Nanobody substitutions against 7,8-dihydroneopterin aldolase

The starting design is a 117-residue nanobody (VHH) with no reliably predicted placement on its target, 7,8-dihydroneopterin aldolase, a folate biosynthesis enzyme from Bacteroidota. All structures here are computed, not measured, as is every verdict on whether a substitution strengthens, weakens or maintains binding.

Target sequence: MDVIRLRNIRLYAFHGCLPQETAIGTDYRVDLWVWGDLTQSKKSDNLADTVDYVRLHAIVAREMAQPAKLLEHVVERILQAIWTQEPQVLRAKVRVEKLSPPIGGDVAGVSITVDEYKPN

Starting design: QVQLAESGGGLVQPGGSLRLSCSASGGIDSLKAMGWYRQAPGKQRELVASIGSDIVGATNYADSVKGRFTISRDNVEKRVYLEMNNLKPEDTAVYYCNARGRRSDYWGQGTQVTVSS

Predicted starting complex, target first:
């Protein structure tokens, strides 16, 4: 299986449970890997035969734009949208990282990473 | 220097609507978000709504205004709007425009919204 990677997607969003997280917001980094069979698009050179990374980015952007209390909930929304809207994708890995989290220490980020095969 | 100018406040009956506007002039270094806060007499200033300035345009709303208020923006003109529908007496407050840069936080002078029978 071949992989398409969207690296270091930067977004401003309002996820979390603490008032400063939801009121102020912060910067996020999202990394996305999708696995699929690119045999047809390698031969055809046709955009319709590939997994469209513009649509993948749009999925990430849309789901990150809706506040959630938990980062894993946002990751789940991203995965479900990929399964529904990009049926050629067979496996996806998503990492959502909240930068400069308000947890009292000098921590650069907190992230959730999920790596799943498309459900049956 | 950065200046924020609010407009659109006023007196309205319960159930009515208002549209607030805020424009930013001057340079805001790395604009991150714009939003609306409100403060009623004797209460702390509270978030009403925020919108991110990147292409995503993420939004967040206070629970008390969800479904009734809508924030939107015009990044070219550096304006932010608040559409307020189904207004209630509890919405009576001074509404402040806010702009957040990378290292800075700017506030307008406020506009009064009064919801009264």
């Amino acid at each position: 299986m071949d992989v398409i990677r969207l690296r270091n997607i930067r977004l401003y969003a309002f996820h979390g449970c603490l008032p400063q997280e939801t009121a102020i917001g912060t910067d996020y980094r999202v990394d996305l890997w999708v696995w699929g069979d690119l045999t047809q698009s390698k031969k055809s050179d046709n955009l319709a035969d590939t997994v469209d990374y513009v649509r993948l980015h749009a999925i990430v952007a849309r789901e990150m734009a809706q506040p959630a209390k938990l980062l894993e909930h946002v990751v789940e929304r991203i995965l479900q949208a990929i399964w529904t809207q990009e049926p050629q994708v067979l496996r996806a890995k998503v990492r959502v990282e909240k930068l400069s989290p308000p947890i009292g220490g000098d921590v650069a980020g907190v992230s959730i990473t999920v790596d799943e095969y498309k459900p049956n | 220097q950065v200046q924020l100018a609010e407009s659109g406040g006023g007196l309205v009956q319960p159930g009515g609507s208002l549209r607030l506007s805020c424009s930013a002039s001057g340079g805001i270094d790395s604009l991150k978000a714009m939003g609306w806060y409100r403060q009623a007499p004797g209460k702390q200033r509270e978030l009403v709504a925020s919108i991110g300035s990147d292409i995503v345009g993420a939004t967040n709303y206070a629970d008390s205004v969800k479904g009734r208020f809508t924030i939107s923006r015009d990044n070219v003109e550096k304006r932010v709007y608040l559409e307020m529908n189904n207004l209630k007496p509890e919405d009576t407050a001074v509404y402040y425009c806010n702009a957040r840069g990378r290292r800075s936080d700017y506030w307008g002078q406020g506009t009064q919204v009064t919801v009264s029978s």

Residues are numbered sequentially along each chain, not by an antibody scheme. Each step modifies the working design, the best so far, and is compared with it.

Step 1. R103->S in CDR3 is computed to be about neutral. It trades a long, positive side chain for a small hydroxyl, but neither version settles on the target. The working design keeps R103.

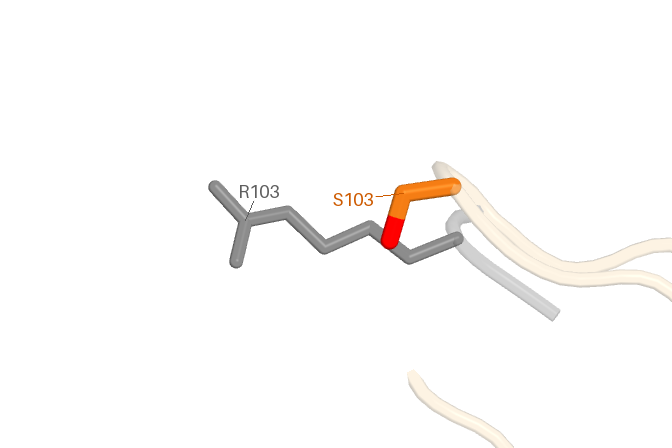
R103->S, with no target residue near enough to draw; close-ups show the old side chain in gray, the new in orange and target residues in blue. Dashes in these pictures mark polar contacts in a single prediction; the text follows the consensus of the predictions, so the two can differ.

Step 2. V56->T in CDR2 is computed to be unfavorable. Threonine keeps valine's branched shape while replacing a methyl with a hydroxyl. The placement remains uncertain, so the cost cannot be tied to a contact, and valine stays.

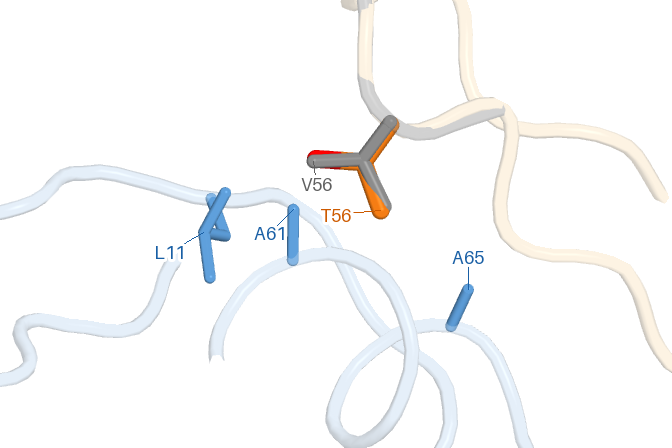
V56->T with target L11, A61 and A65.

Step 3. For G52->V, also in CDR2, the computed effect is unfavorable. Valine adds bulk and restricts a flexible backbone, though without a dependable pose it is unclear whether either matters. Glycine is retained.

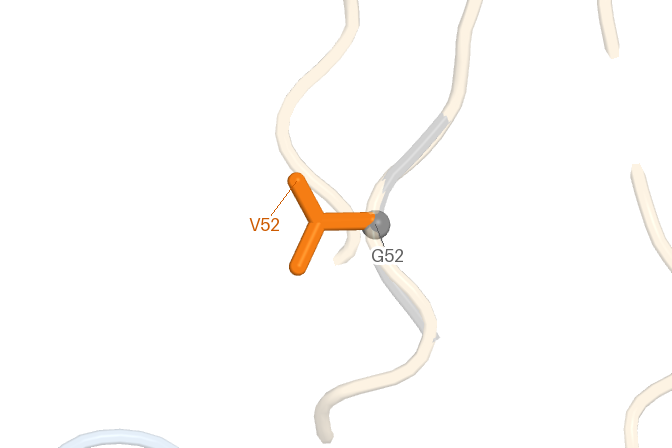
G52->V, with the old binder overlaid on the new pose and no target residue close enough to draw.

Step 4. D54->F is computed to be unfavorable. Exchanging this CDR2 carboxylate for an aromatic ring offers more nonpolar surface but yields no defined interface, and the substitution is dropped.

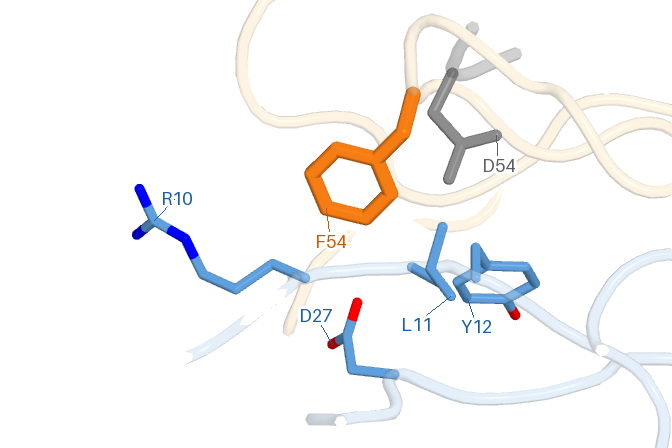
D54->F with target R10, L11, Y12 and D27.

Step 5. D54->P is likewise unfavorable in the computation. Proline removes the charge and the backbone NH and constrains the loop. The binder still has no settled position, and D54 stays.

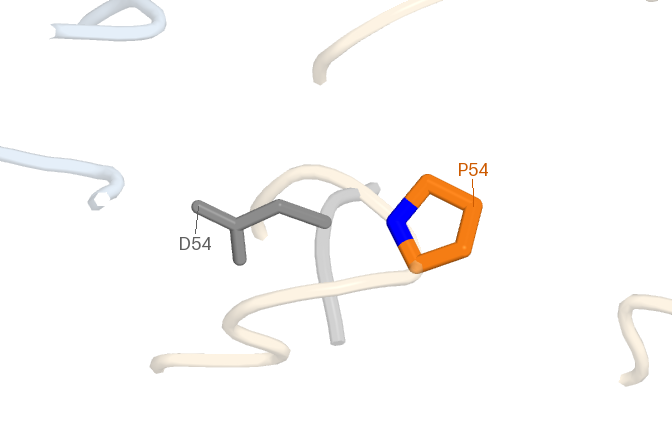
D54->P, with the old binder overlaid on the new pose and no target residue in drawing range.

Step 6. D54->S is computed to be unfavorable as well, again with no trustworthy pose. Since aromatic, rigid and small polar replacements all fall short, the aspartate itself may be useful, and it is kept.

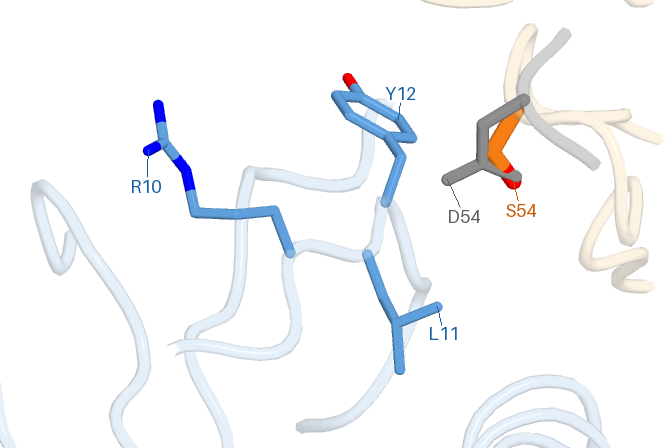
D54->S with target R10, L11 and Y12.

Step 7. A58->T in CDR2 gives an unfavorable computed result. The side chain becomes larger and more polar, but the complex is too uncertain to show why that hurts. Alanine remains.

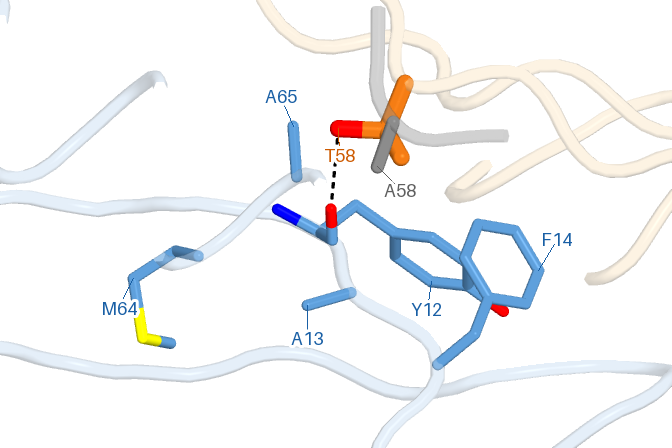
A58->T with target Y12, A13, F14, M64 and A65.

Step 8. V56->T + R100->E is computed to be unfavorable. The pair combines the CDR2 threonine with a charge reversal in CDR3, and the placement stays unresolved. Threonine alone already carries a cost, so the glutamate's role is unclear. Neither is kept.

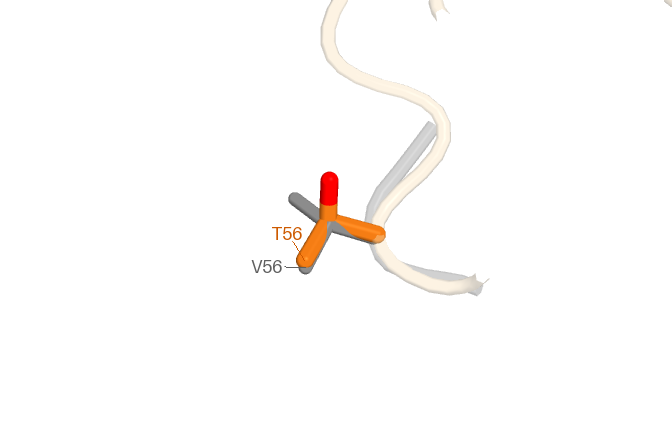
V56->T, with the old binder overlaid on the new pose and no target residue nearby to draw.

Step 9. S50->N in CDR2 is computed to be favorable. A credible pose now appears, with N50 resting against F14 in a target loop and hydrogen bonding to the backbone of the target's helical A23. The amide reaches farther than the serine hydroxyl, which may help seat the binder. N50 enters the working design.

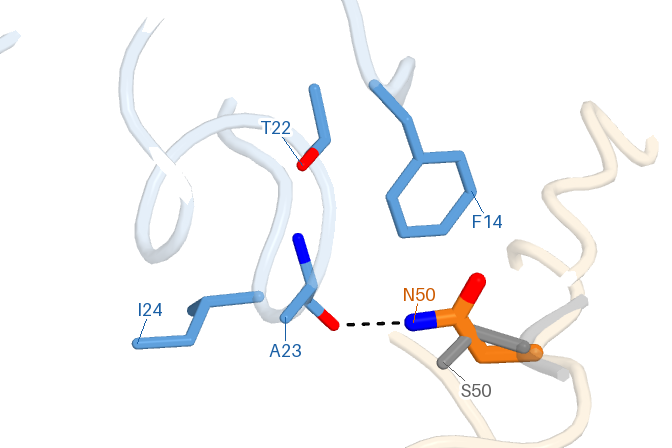
S50->N with target F14, T22, A23 and I24.

Step 10. G52->A is computed to be favorable and is carried forward. Glycine only grazes target Y12 and F14, whereas alanine's methyl packs against both rings, plausibly filling a small gap. The valine of step 3 may be too large for that gap, although it was tried before the binder had a defined placement.

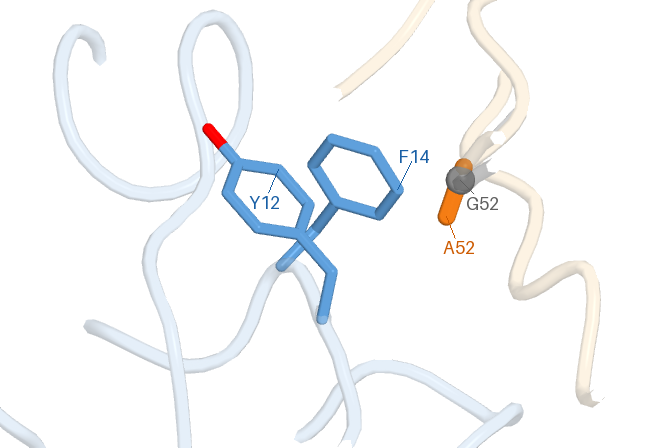
G52->A with target Y12 and F14.

Step 11. For A33->P in CDR1, the computed outcome is strongly unfavorable. Alanine makes only glancing contact with target Y12 and F14, and with proline the binder no longer has a reliable pose. The contacts do not reveal why, and the working design keeps A33.

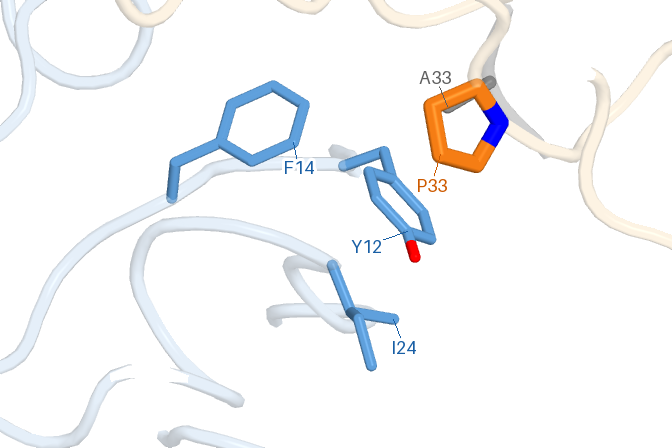
A33->P with target Y12, F14 and I24.

Step 12. A33->P + I55->Y is computed to be favorable, and both join the working design. In CDR2, I55 has no consistent target contact, while Y55 hydrogen bonds to the backbone of R10 on a target strand and both packs against and hydrogen bonds to the target's helical H57. P33 now lies against target Y12 and F14, and binder D54 gains packing on Y12.

The tyrosine is the only difference from step 11, so it accounts for the reversal, probably by providing an anchor with both a ring and a polar group. Whether proline adds anything is unknown, because Y55 is not tried without it.

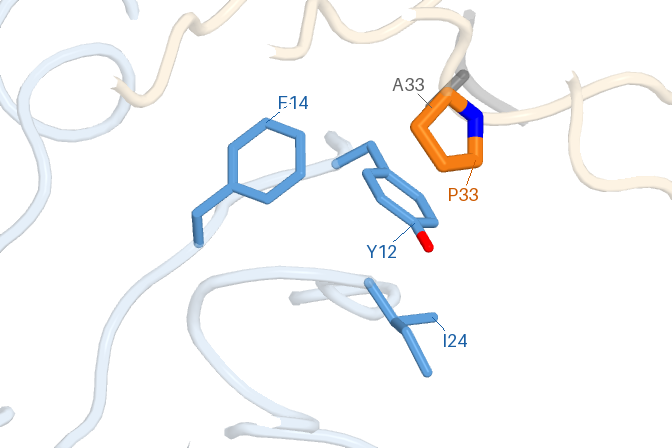
A33->P with target Y12, F14 and I24.

Step 13. V56->I is computed to be unfavorable. Both side chains nestle against target L11, on a strand, and A61 and A65, on a helix, so the contacts do not explain the loss. The extra carbon may crowd a space that valine already fills. V56 stays.

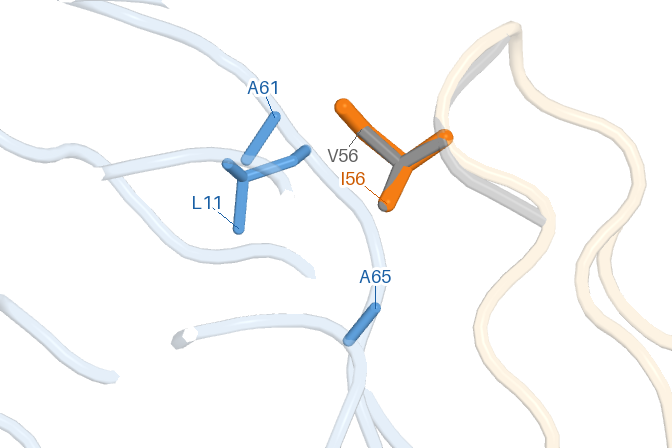
V56->I with target L11, A61 and A65.

Step 14. N50->R + Y55->L is computed to be strongly unfavorable. R50 still touches target F14 but lacks the hydrogen bond to A23, and L55 keeps none of tyrosine's contacts with target R10 and H57. The pose shifts, bringing binder A58 against target R62. Binder K32 loses its salt bridge with target D27, and binder L47 and A52 come off target A23 and Y12, respectively. Either arginine's bulk or the missing anchor could be responsible, and both substitutions are discarded.

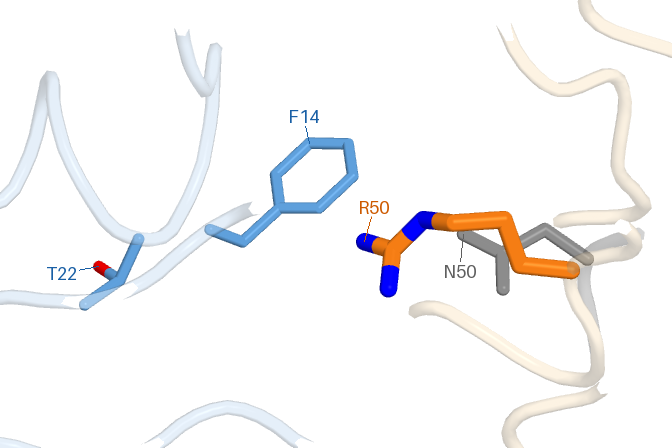
N50->R with target F14 and T22, the old binder overlaid on the new pose.

Step 15. N50->F has a strongly unfavorable computed effect. Asparagine's contacts with target F14 and A23 give way to a complex with no dependable arrangement. A phenyl ring might seem a natural partner for F14, but there is probably too little room for one. N50 is retained.

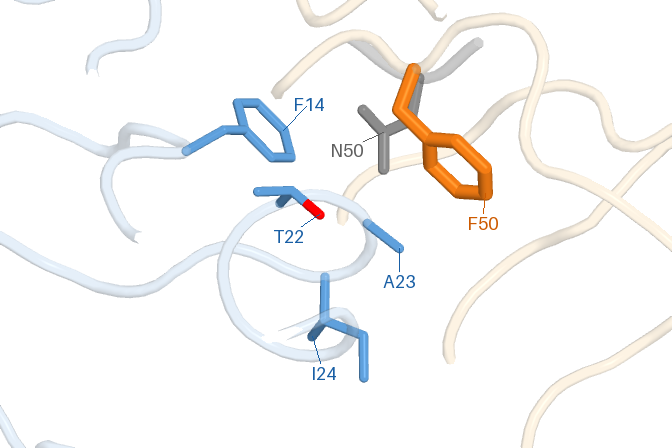
N50->F with target F14, T22, A23 and I24.

Step 16. V56->W is computed to be strongly unfavorable and is dropped. Valine's packing on target L11, A61 and A65 is lost along with any well-defined pose. Together with the smaller penalty for isoleucine, this suggests a tight size limit.

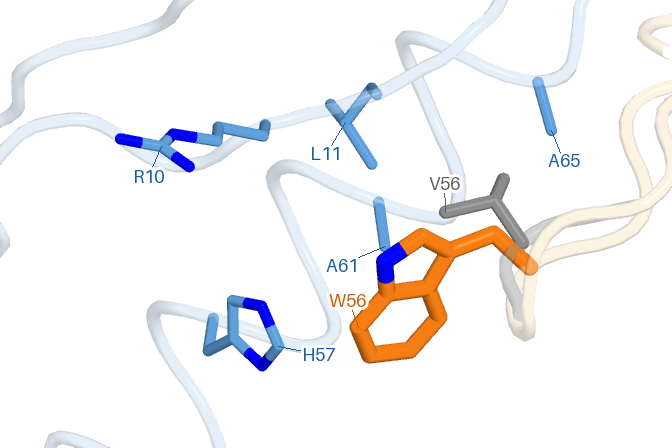
V56->W with target R10, L11, H57, A61 and A65.

Step 17. N50->A is computed to be favorable, and alanine goes into the working design. It keeps the packing on target F14 while giving up the hydrogen bond to the A23 backbone, so that bond is dispensable in this design. A methyl may fit beside the ring without the cost of stripping water from a polar group.

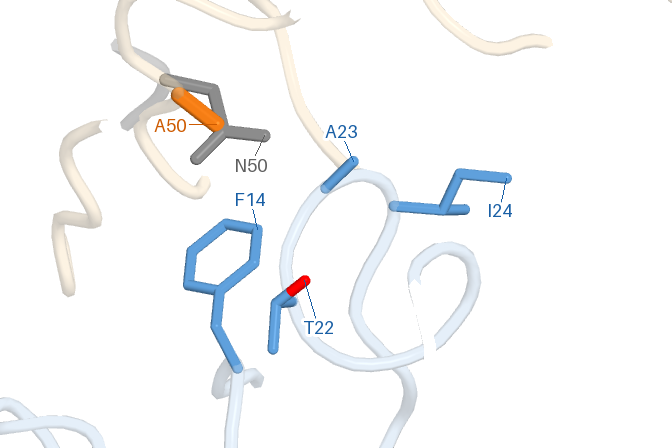
N50->A with target F14, T22, A23 and I24.

Step 18. The computed result for A50->S + V56->T is strongly unfavorable. S50 stays against target F14 and restores a hydrogen bond to the A23 backbone. T56 keeps target L11 and hydrogen bonds to the Y12 backbone, but loses A61 and A65. Binder framework residue N60 also gains packing on target T22. The new bonds apparently fail to repay the loss of nonpolar character, though this step cannot divide the cost between the two sites. Neither substitution is kept.

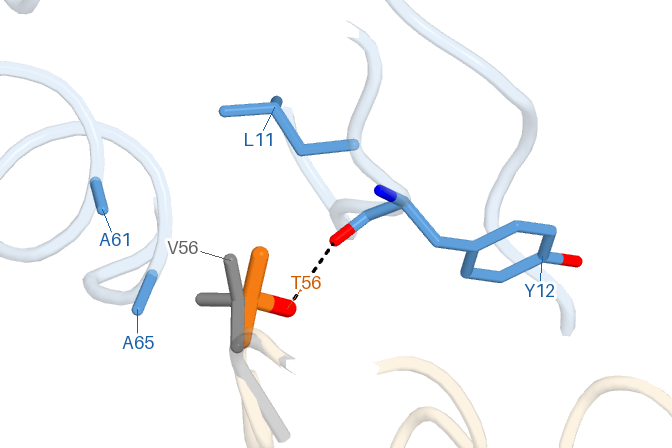
V56->T with target L11, Y12, A61 and A65.

Step 19. V56->T alone is computed to be unfavorable, so valine stays. Threonine again retains target L11 while trading A61 and A65 for a hydrogen bond to the Y12 backbone, suggesting that packing against the helix is worth more. The penalty is smaller than in step 18, which implies that S50 carries its own cost there.

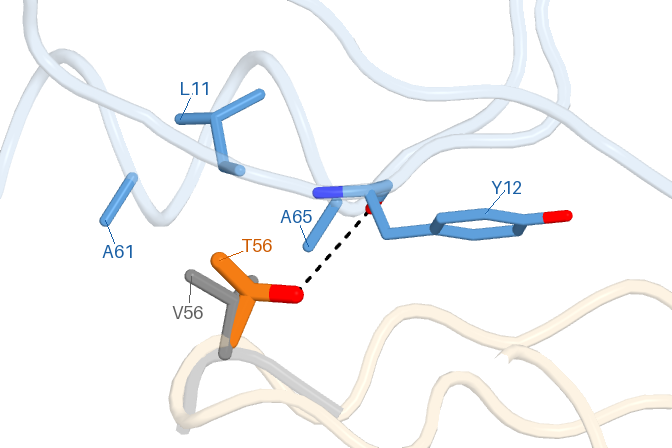
V56->T with target L11, Y12, A61 and A65.

The best design overall is that of step 17, which differs from the start by A33->P + S50->A + G52->A + I55->Y. Its predicted binding is far better than the starting design's, although the modelled interface is only moderately certain.

Final design: QVQLAESGGGLVQPGGSLRLSCSASGGIDSLKPMGWYRQAPGKQRELVAAIASDYVGATNYADSVKGRFTISRDNVEKRVYLEMNNLKPEDTAVYYCNARGRRSDYWGQGTQVTVSS

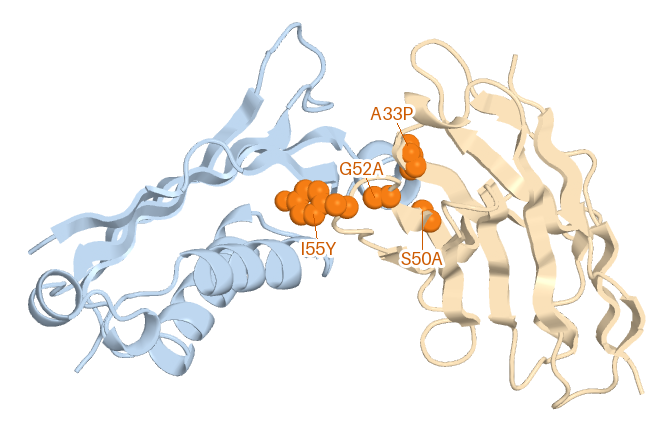
The whole final complex, with the target in pale blue, the binder in pale orange and side chains that differ from the start as orange spheres.

The predictions favor a binder that covers target Y12 and F14 with compact side chains, mostly from CDR2. Binder P33 and A52 contact both rings, A50 lies on F14, and A58 spans F14 and A65. Alanine is the best residue tried at 50 and 52, and is preferred to threonine at 58. Position 56 calls for a small hydrophobe, valine, against target L11, A61 and A65. Position 55 favors tyrosine, which links target H57 and the R10 backbone. Aspartate is worth keeping at 54, where it packs on Y12 and hydrogen bonds to its backbone.

Around this core, binder K32 lies on target Y12 and forms a salt bridge with D27, while P33 and R100 meet target I24. From the framework, L47 touches target A23, and N60 contacts F14 and P67 and hydrogen bonds to the T22 backbone. K32, L47 and N60 are never varied, so their preferences remain open.

The predictions argue against a bulky residue at 50, anything larger than valine at 56, and proline at 33 without tyrosine at 55. They also discourage exchanging snug nonpolar packing at 50 or 56 for an extra hydrogen bond to the target backbone.